Fitting a minibinder to a bacterial HEAT repeat protein

How do you cover a patch of greasy side chains that is bordered by charged ones? Burying nonpolar surface pays only if the shapes fit and any polar group shut away from water finds a partner. That is the problem posed by a largely helical site on a bacterial HEAT repeat-containing protein, approached here with a 68-residue minibinder.

Target: MDPKSLSGKFPWITKEGFFDPAQYPIDGVLKQALSNDDQQFRTGLHLLWSMYHHGRQEAAVFLLGLLVACEDDWERRIRIVEALNGVDTKPCANLLFGELRRVKSSNTTRRYLASVIKVLASLPTDLTRAGFESLAQDKSFSQKMRDKFKAVLRNDPFGDEFPW

Starting binder: MKEKVKRILENFDAEELKALIESFPGGKEEFVEFLFEHFKMIFKVDDEEELEELYEVIEELIEEILSQ

Modelled complex:
């Protein structure tokens, strides 16, 4: 018997049967997002994203935690970064800028770095402009990379000037 | 451990962290406990020494940020 379960009713299910992400337990979602099963993993990420957008601001902290805890599984990292889309916070932007400085460009990391730039470019410019300006001036990046950062600052569609 | 937690928390400024704590029921100390319990899960920490380090790092970083 589980004394914390409501018999025939869960707090995250309305009496009409609709899911309420604001009430859903984050412990279970984190277990899904930590799963080696791809479907559980993707579901957990989507639920964290949904919780954030329903006012559970701590969900964004845990999405960032999942990214920091993820080893060099670049496909899983891409999925976590994609789940940060629309997480319009300074910590999210700054951690993603840190990823661009931390992860060296290579054939195995190129898709990941592109996904990070894409999510950053979708965030409000007041969160990202200074970061892209700093990257565009950082000579430790190739000229090709610096040009990509400059293109974001100009609000250019990537397909018009720098095809991916 | 300290580097990983720092990468998450160091990007908050005091106002953002205060807002996050204010949206959380309970006080700063209960928020620290909440982060500890869930970062323990995320980083898969089960060693007693690492658990103590995790708690201390979270507490220190939150205090440092809030005092800026």

All structures are computed, and changes in binding reflect a model's assessment of each interface, not measurements. Each variant is made from, and compared with, the reference: the best design so far.

1. Problem: Binder I8, in helix 1, lies against target L64, G65 and V68. Is the I8->W variant predicted to strengthen or weaken binding? Solution: Predicted to weaken it greatly. No reliable complex emerges. Glycine leaves only a shallow hollow in the target helix, probably too small for an indole.

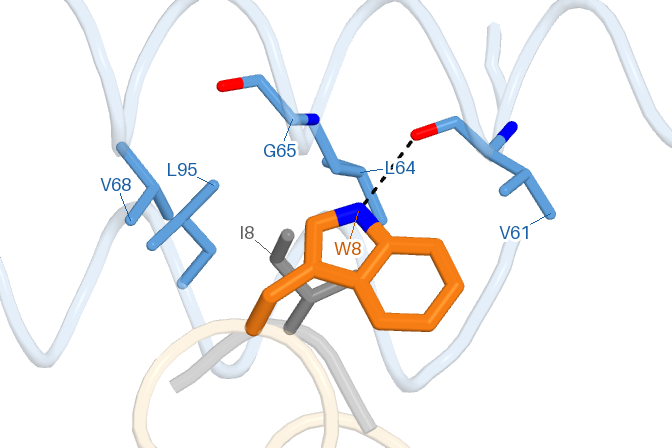
I8->W near target L64, G65 and V68, with the old side chain gray, the new one orange and target residues blue. Dashes in these pictures mark polar contacts in a single prediction; the text counts only contacts that most of the models share.

2. Problem: Is I8->Y, facing those same target residues, likely to be harmful to binding? Solution: Yes, likely very harmful. The binder's placement is again uncertain, suggesting that even a single ring crowds this spot.

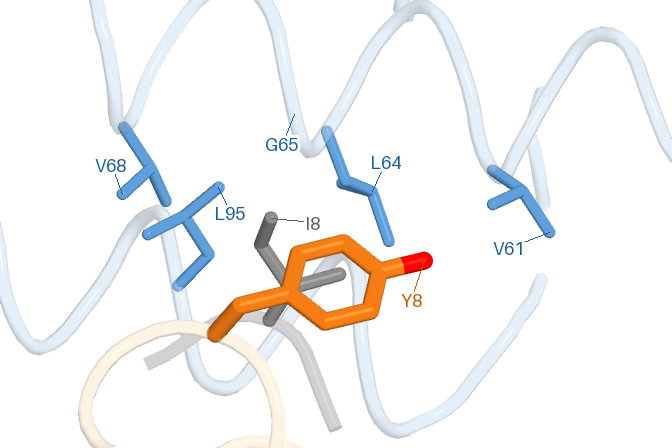
I8->Y beside target L64, G65 and V68.

3. Problem: Binder N11, in helix 1, touches target P91 and N94. Is N11->L predicted to give the better binder? Solution: Yes, predicted better, and it becomes the reference. Leucine keeps these partners and adds target L95, a nonpolar neighbor that plausibly suits it better than an amide. Binder L20 gains target V61, while binder I8 leaves target L64.

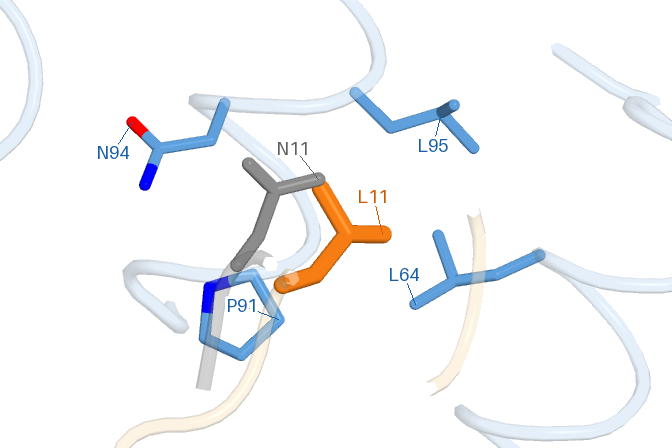
N11->L with target P91, N94 and L95.

4. Problem: Binder I8 now rests on target G65 and V68. Say whether I8->V raises predicted binding. Solution: It does, and valine is carried forward. It retains only target V68, but binder I42 now reaches target G65. The smaller side chain may let the helices settle closer.

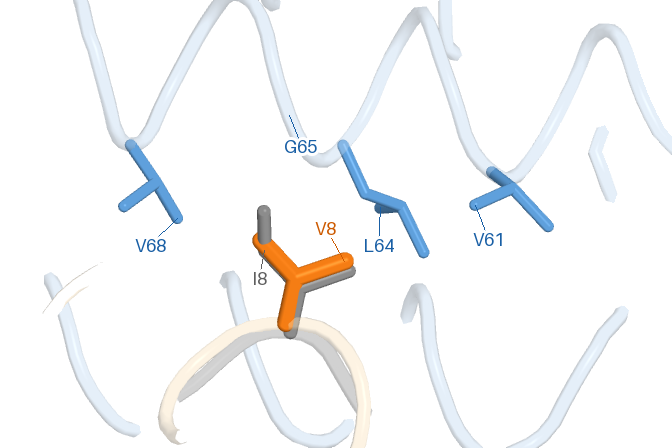
I8->V near target G65 and V68.

5. Problem: Binder R7, in helix 1, touches target V68 and forms a salt bridge with E99, near the like-charged R102. Binder F43, in helix 3, meets target A69. Is R7->M/F43->W likely to strengthen binding? Solution: No, it probably weakens it severely. The model finds no convincing arrangement. The lost charge, the larger ring or both could be responsible.

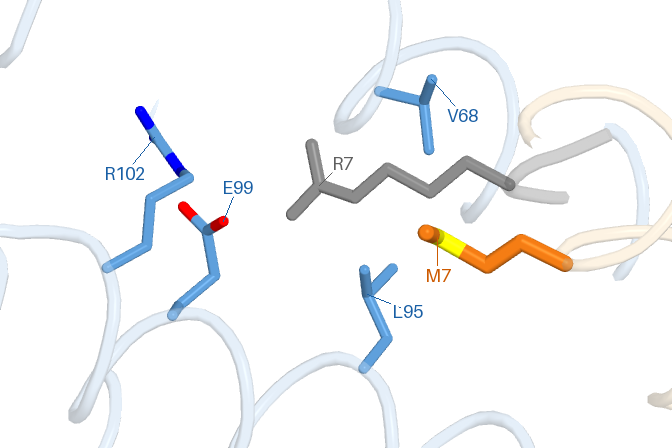
R7->M with target V68, E99 and R102.

6. Problem: Binder loop residue F12 covers target V61, L64 and P91, while binder S23, in helix 2, grazes target Q57. Imagine a version differing only by F12->G/S23->N. How would its affinity compare? Solution: Much lower predicted affinity, with no dependable binding geometry. Removing the ring plausibly empties a hydrophobic pocket, though the substitutions are not separated here.

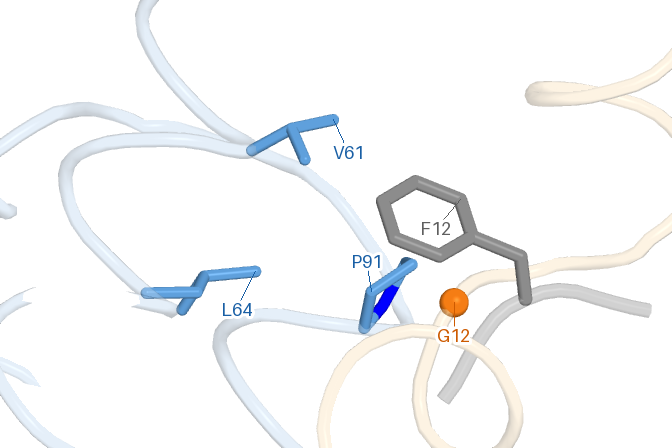
F12->G among target V61, L64 and P91.

7. Problem: Is F12->Q, in that same pocket, predicted to strengthen or weaken binding? Solution: Predicted to weaken it sharply. Glutamine holds target P91 but loses V61 and L64, and binder E16 also leaves P91. New helix 1 contacts with target L64 and L95 apparently cannot replace the ring.

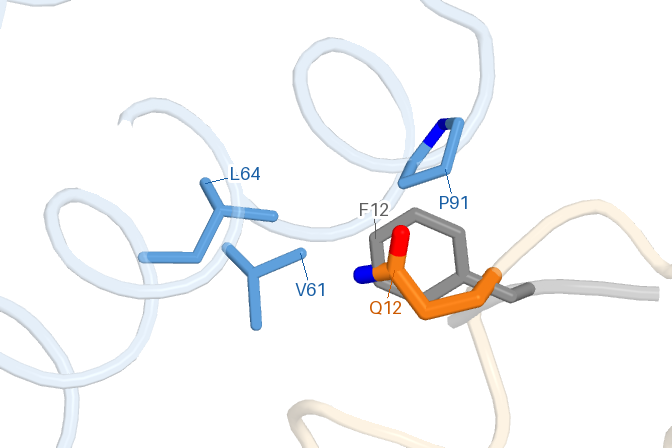
F12->Q among target V61, L64 and P91.

8. Problem: Binder L35, in helix 3, leans on target F62. Is L35->D likely to be harmful? Solution: Yes, likely very harmful. Aspartate only brushes target V61 and F62, although binder F43 gains target V68. A carboxylate probably pays heavily for losing water in such oily surroundings.

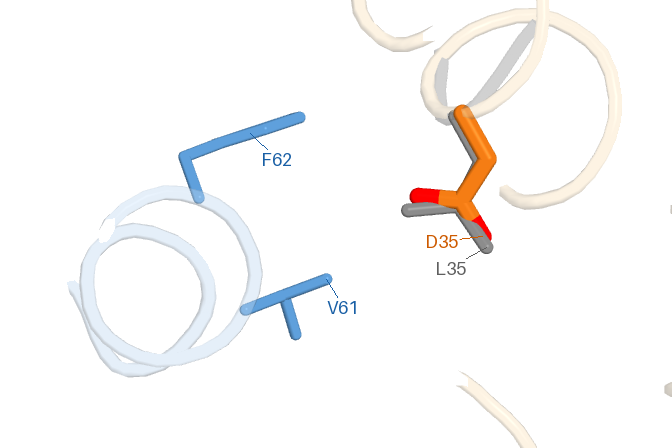
L35->D beside target V61 and F62.

9. Problem: Binder I42, in helix 3, nestles among target L30, F62, G65 and L66. Is I42->N predicted to be the better binder? Solution: No, predicted far worse. Asparagine meets target L34 and L66 instead, and binder F34 and L35 both lose target F62. A polar amide here seems to unsettle the helix's packing.

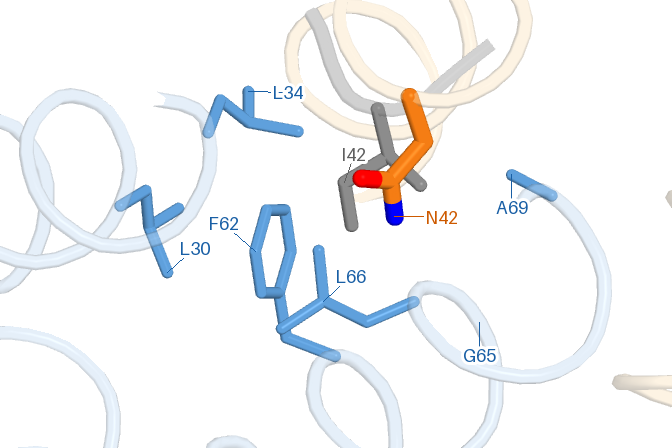
I42->N with target L30, L34, F62, G65 and L66.

10. Problem: Binder V8 contacts target V68. Say whether V8->W raises predicted binding. Solution: It doesn't; it lowers it drastically. The complex cannot be modelled with confidence, consistent with the crowding inferred earlier.

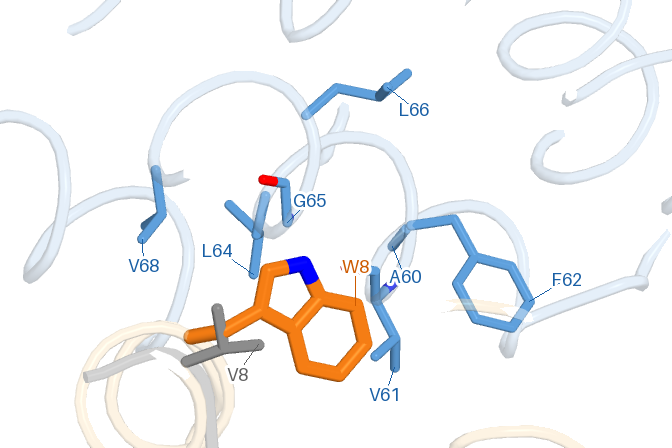
V8->W overlaid on the reference's pose, near target L64, G65 and V68.

11. Problem: Is V8->F, again opposite target V68, likely to strengthen binding? Solution: No, it probably weakens it greatly, leaving no credible placement. Phenylalanine is wholly nonpolar, so bulk is the likelier obstacle than the polar groups of tyrosine and tryptophan.

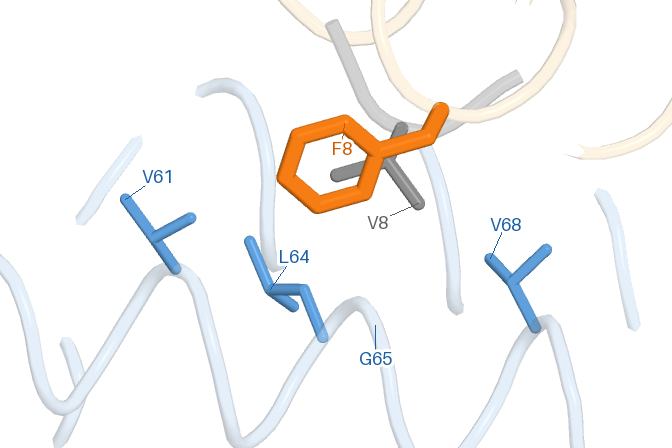
V8->F near target L64, G65 and V68.

12. Problem: Binder F39, in helix 3, sits against target V61 and F62. Imagine a version differing only by F39->L. How would its affinity compare? Solution: Far lower predicted affinity, and the docking is uncertain. Leucine is still hydrophobic, so the ring's size or flat face probably matters.

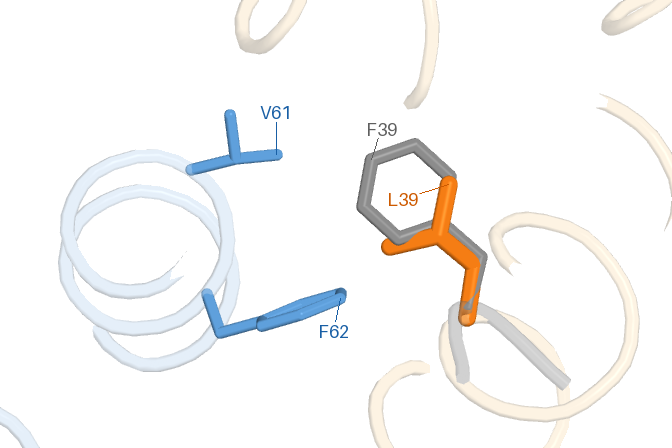
F39->L beside target V61 and F62.

13. Problem: Binder E16, in helix 2, touches target K90 and P91; binder F34, in helix 3, touches target I26, E58 and F62. Is E16->F/F34->V predicted to strengthen or weaken binding? Solution: Predicted to weaken it greatly, with no trustworthy complex. Losing an acid near lysine or shrinking an aromatic contact could each be costly.

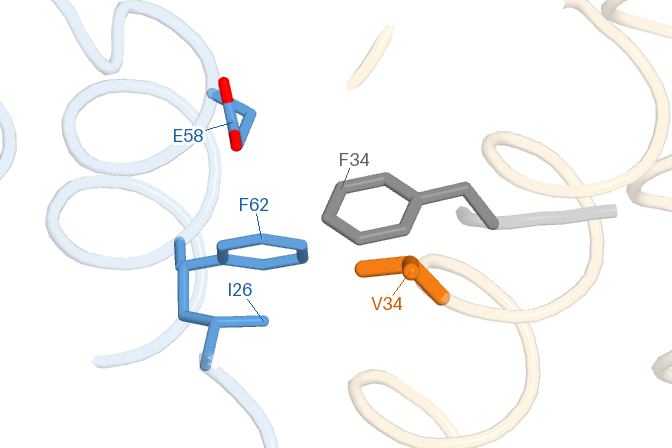
F34->V with target I26, E58 and F62.

14. Problem: Binder R7 still touches target V68 and pairs with E99, close to R102. Is R7->D likely to be harmful? Solution: Yes, likely harmful. Aspartate keeps V68, but the salt bridge disappears and binder I42 leaves target G65. Pairing with target E99 seems worth more than relieving repulsion from R102.

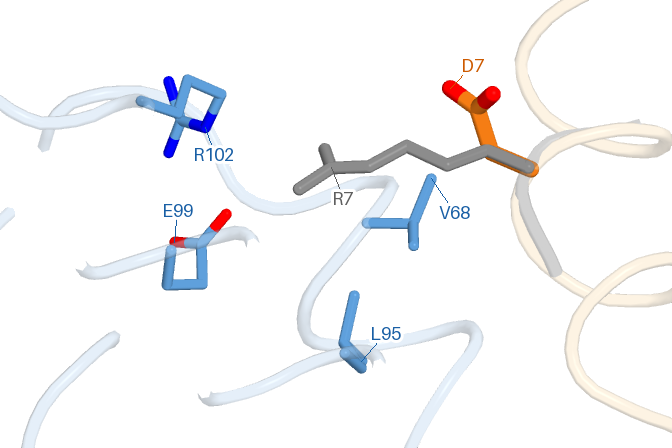
R7->D with target V68, E99 and R102.

15. Problem: Binder F12 occupies the pocket of target V61, L64 and P91. Is F12->Y predicted to be the better binder? Solution: Yes, predicted better, and it becomes the reference. The ring keeps the same partners, so the contacts do not explain the gain.

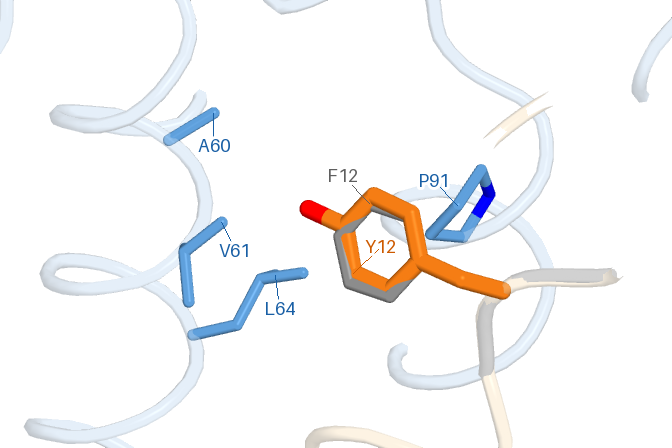
F12->Y among target V61, L64 and P91.

16. Problem: Binder V8 meets target V68, and binder L11 meets target P91, N94 and L95. Say whether V8->F/L11->E raises predicted binding. Solution: It doesn't; it lowers it steeply, and no reliable arrangement emerges. V8->F alone did likewise earlier, so the glutamate's effect remains unknown.

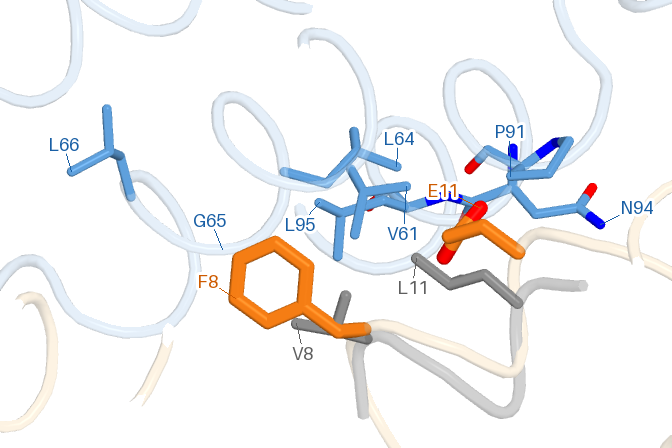
V8->F/L11->E overlaid on the reference's pose, near target L64, G65, P91 and L95.

17. Problem: In helix 3, binder F34 contacts target I26, E58 and F62, and binder H38 contacts target I26, D27, L30 and F62. Is F34->Y/H38->R likely to strengthen binding? Solution: Yes, likely, and both are kept. Tyrosine preserves the packing and adds hydrogen bonds to target R56 and E58. Arginine gives up target I26 but forms a salt bridge with D27, and binder V8 gains target L64. Both plausibly satisfy the charged rim, but neither can be credited alone.

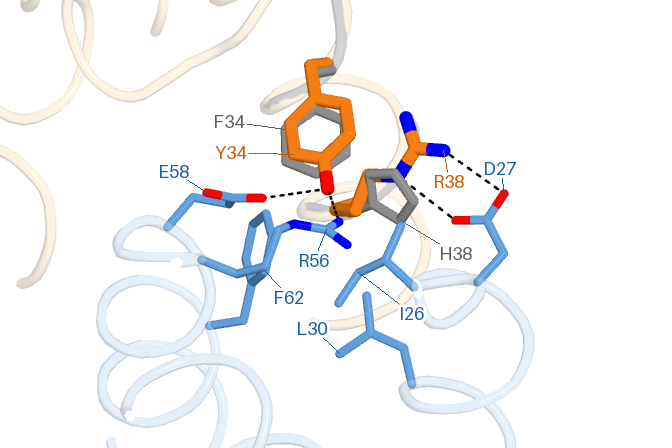
F34->Y/H38->R with target I26, D27, R56, E58 and F62.

18. Problem: Binder loop residue D13 forms a salt bridge with target K90. Imagine a version differing only by D13->F. How would its affinity compare? Solution: Much lower predicted affinity. The ring lies on target A60 and V61, while binder R7, L11 and L20 lose target V68, N94 and Q57, respectively. The new packing apparently cannot repay the lost ion pair and the shifted fit.

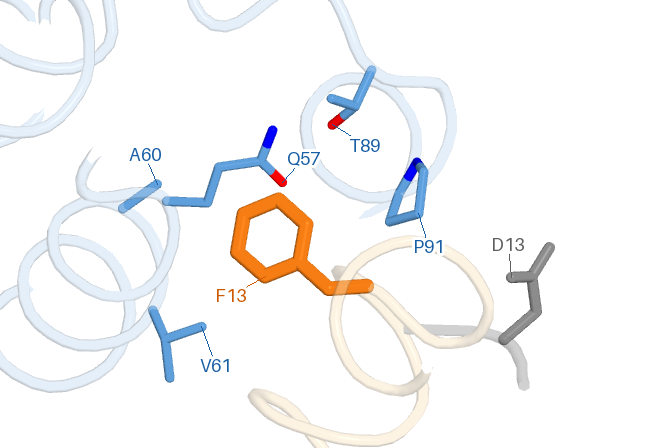
D13->F near target A60 and V61, with the old binder overlaid on the new pose.

19. Problem: Binder R7 contacts target V68 and E99, and binder Y12 contacts target V61, L64 and P91. Is R7->Y/Y12->F predicted to strengthen or weaken binding? Solution: Predicted to weaken it greatly. Y7 lies on target V68 and L95, F12 shifts to target E58 and V61, and the salt bridges to target E99 and K90 both vanish. Earlier references accommodated F12, which casts suspicion on Y7 without isolating it.

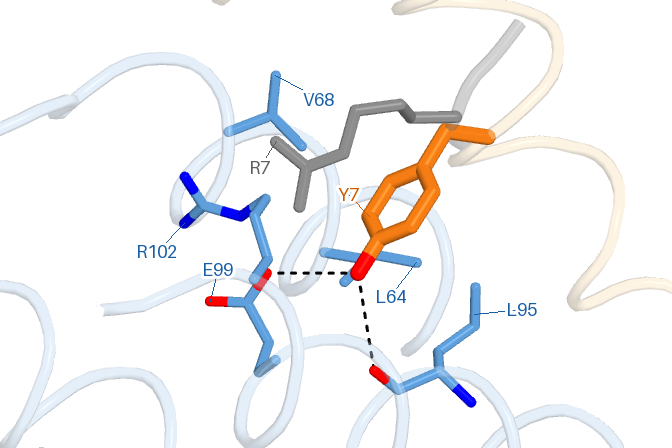
R7->Y with target V68, L95 and E99.

The best design is variant 17, which carries I8->V/N11->L/F12->Y/F34->Y/H38->R. It has a confidently modelled interface and is predicted to bind far better than the start.

Final binder: MKEKVKRVLELYDAEELKALIESFPGGKEEFVEYLFERFKMIFKVDDEEELEELYEVIEELIEEILSQ

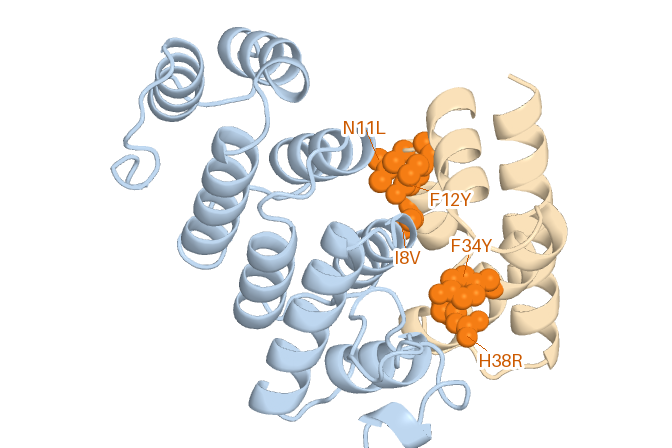
The final complex, with the target pale blue, the binder pale orange and side chains that differ from the start as orange spheres.

What does this target want? The predictions favor a closely fitted hydrophobic center around target V61 and F62, covered by binder L35, F39 and I42. They also favor a small branched side chain at binder position 8, leucine at 11 against target P91 and L95, and an aromatic at 12, preferably tyrosine.

At the rim, they favor complementary partners: binder R7 for target E99, binder D13 for target K90 and, tested only together, binder Y34 and R38 for target R56, E58 and D27. They disfavor rings at binder position 8, polar replacements at 35 and 42, losing the ring at 12 or 39, and trading the rim's salt bridges for nonpolar bulk.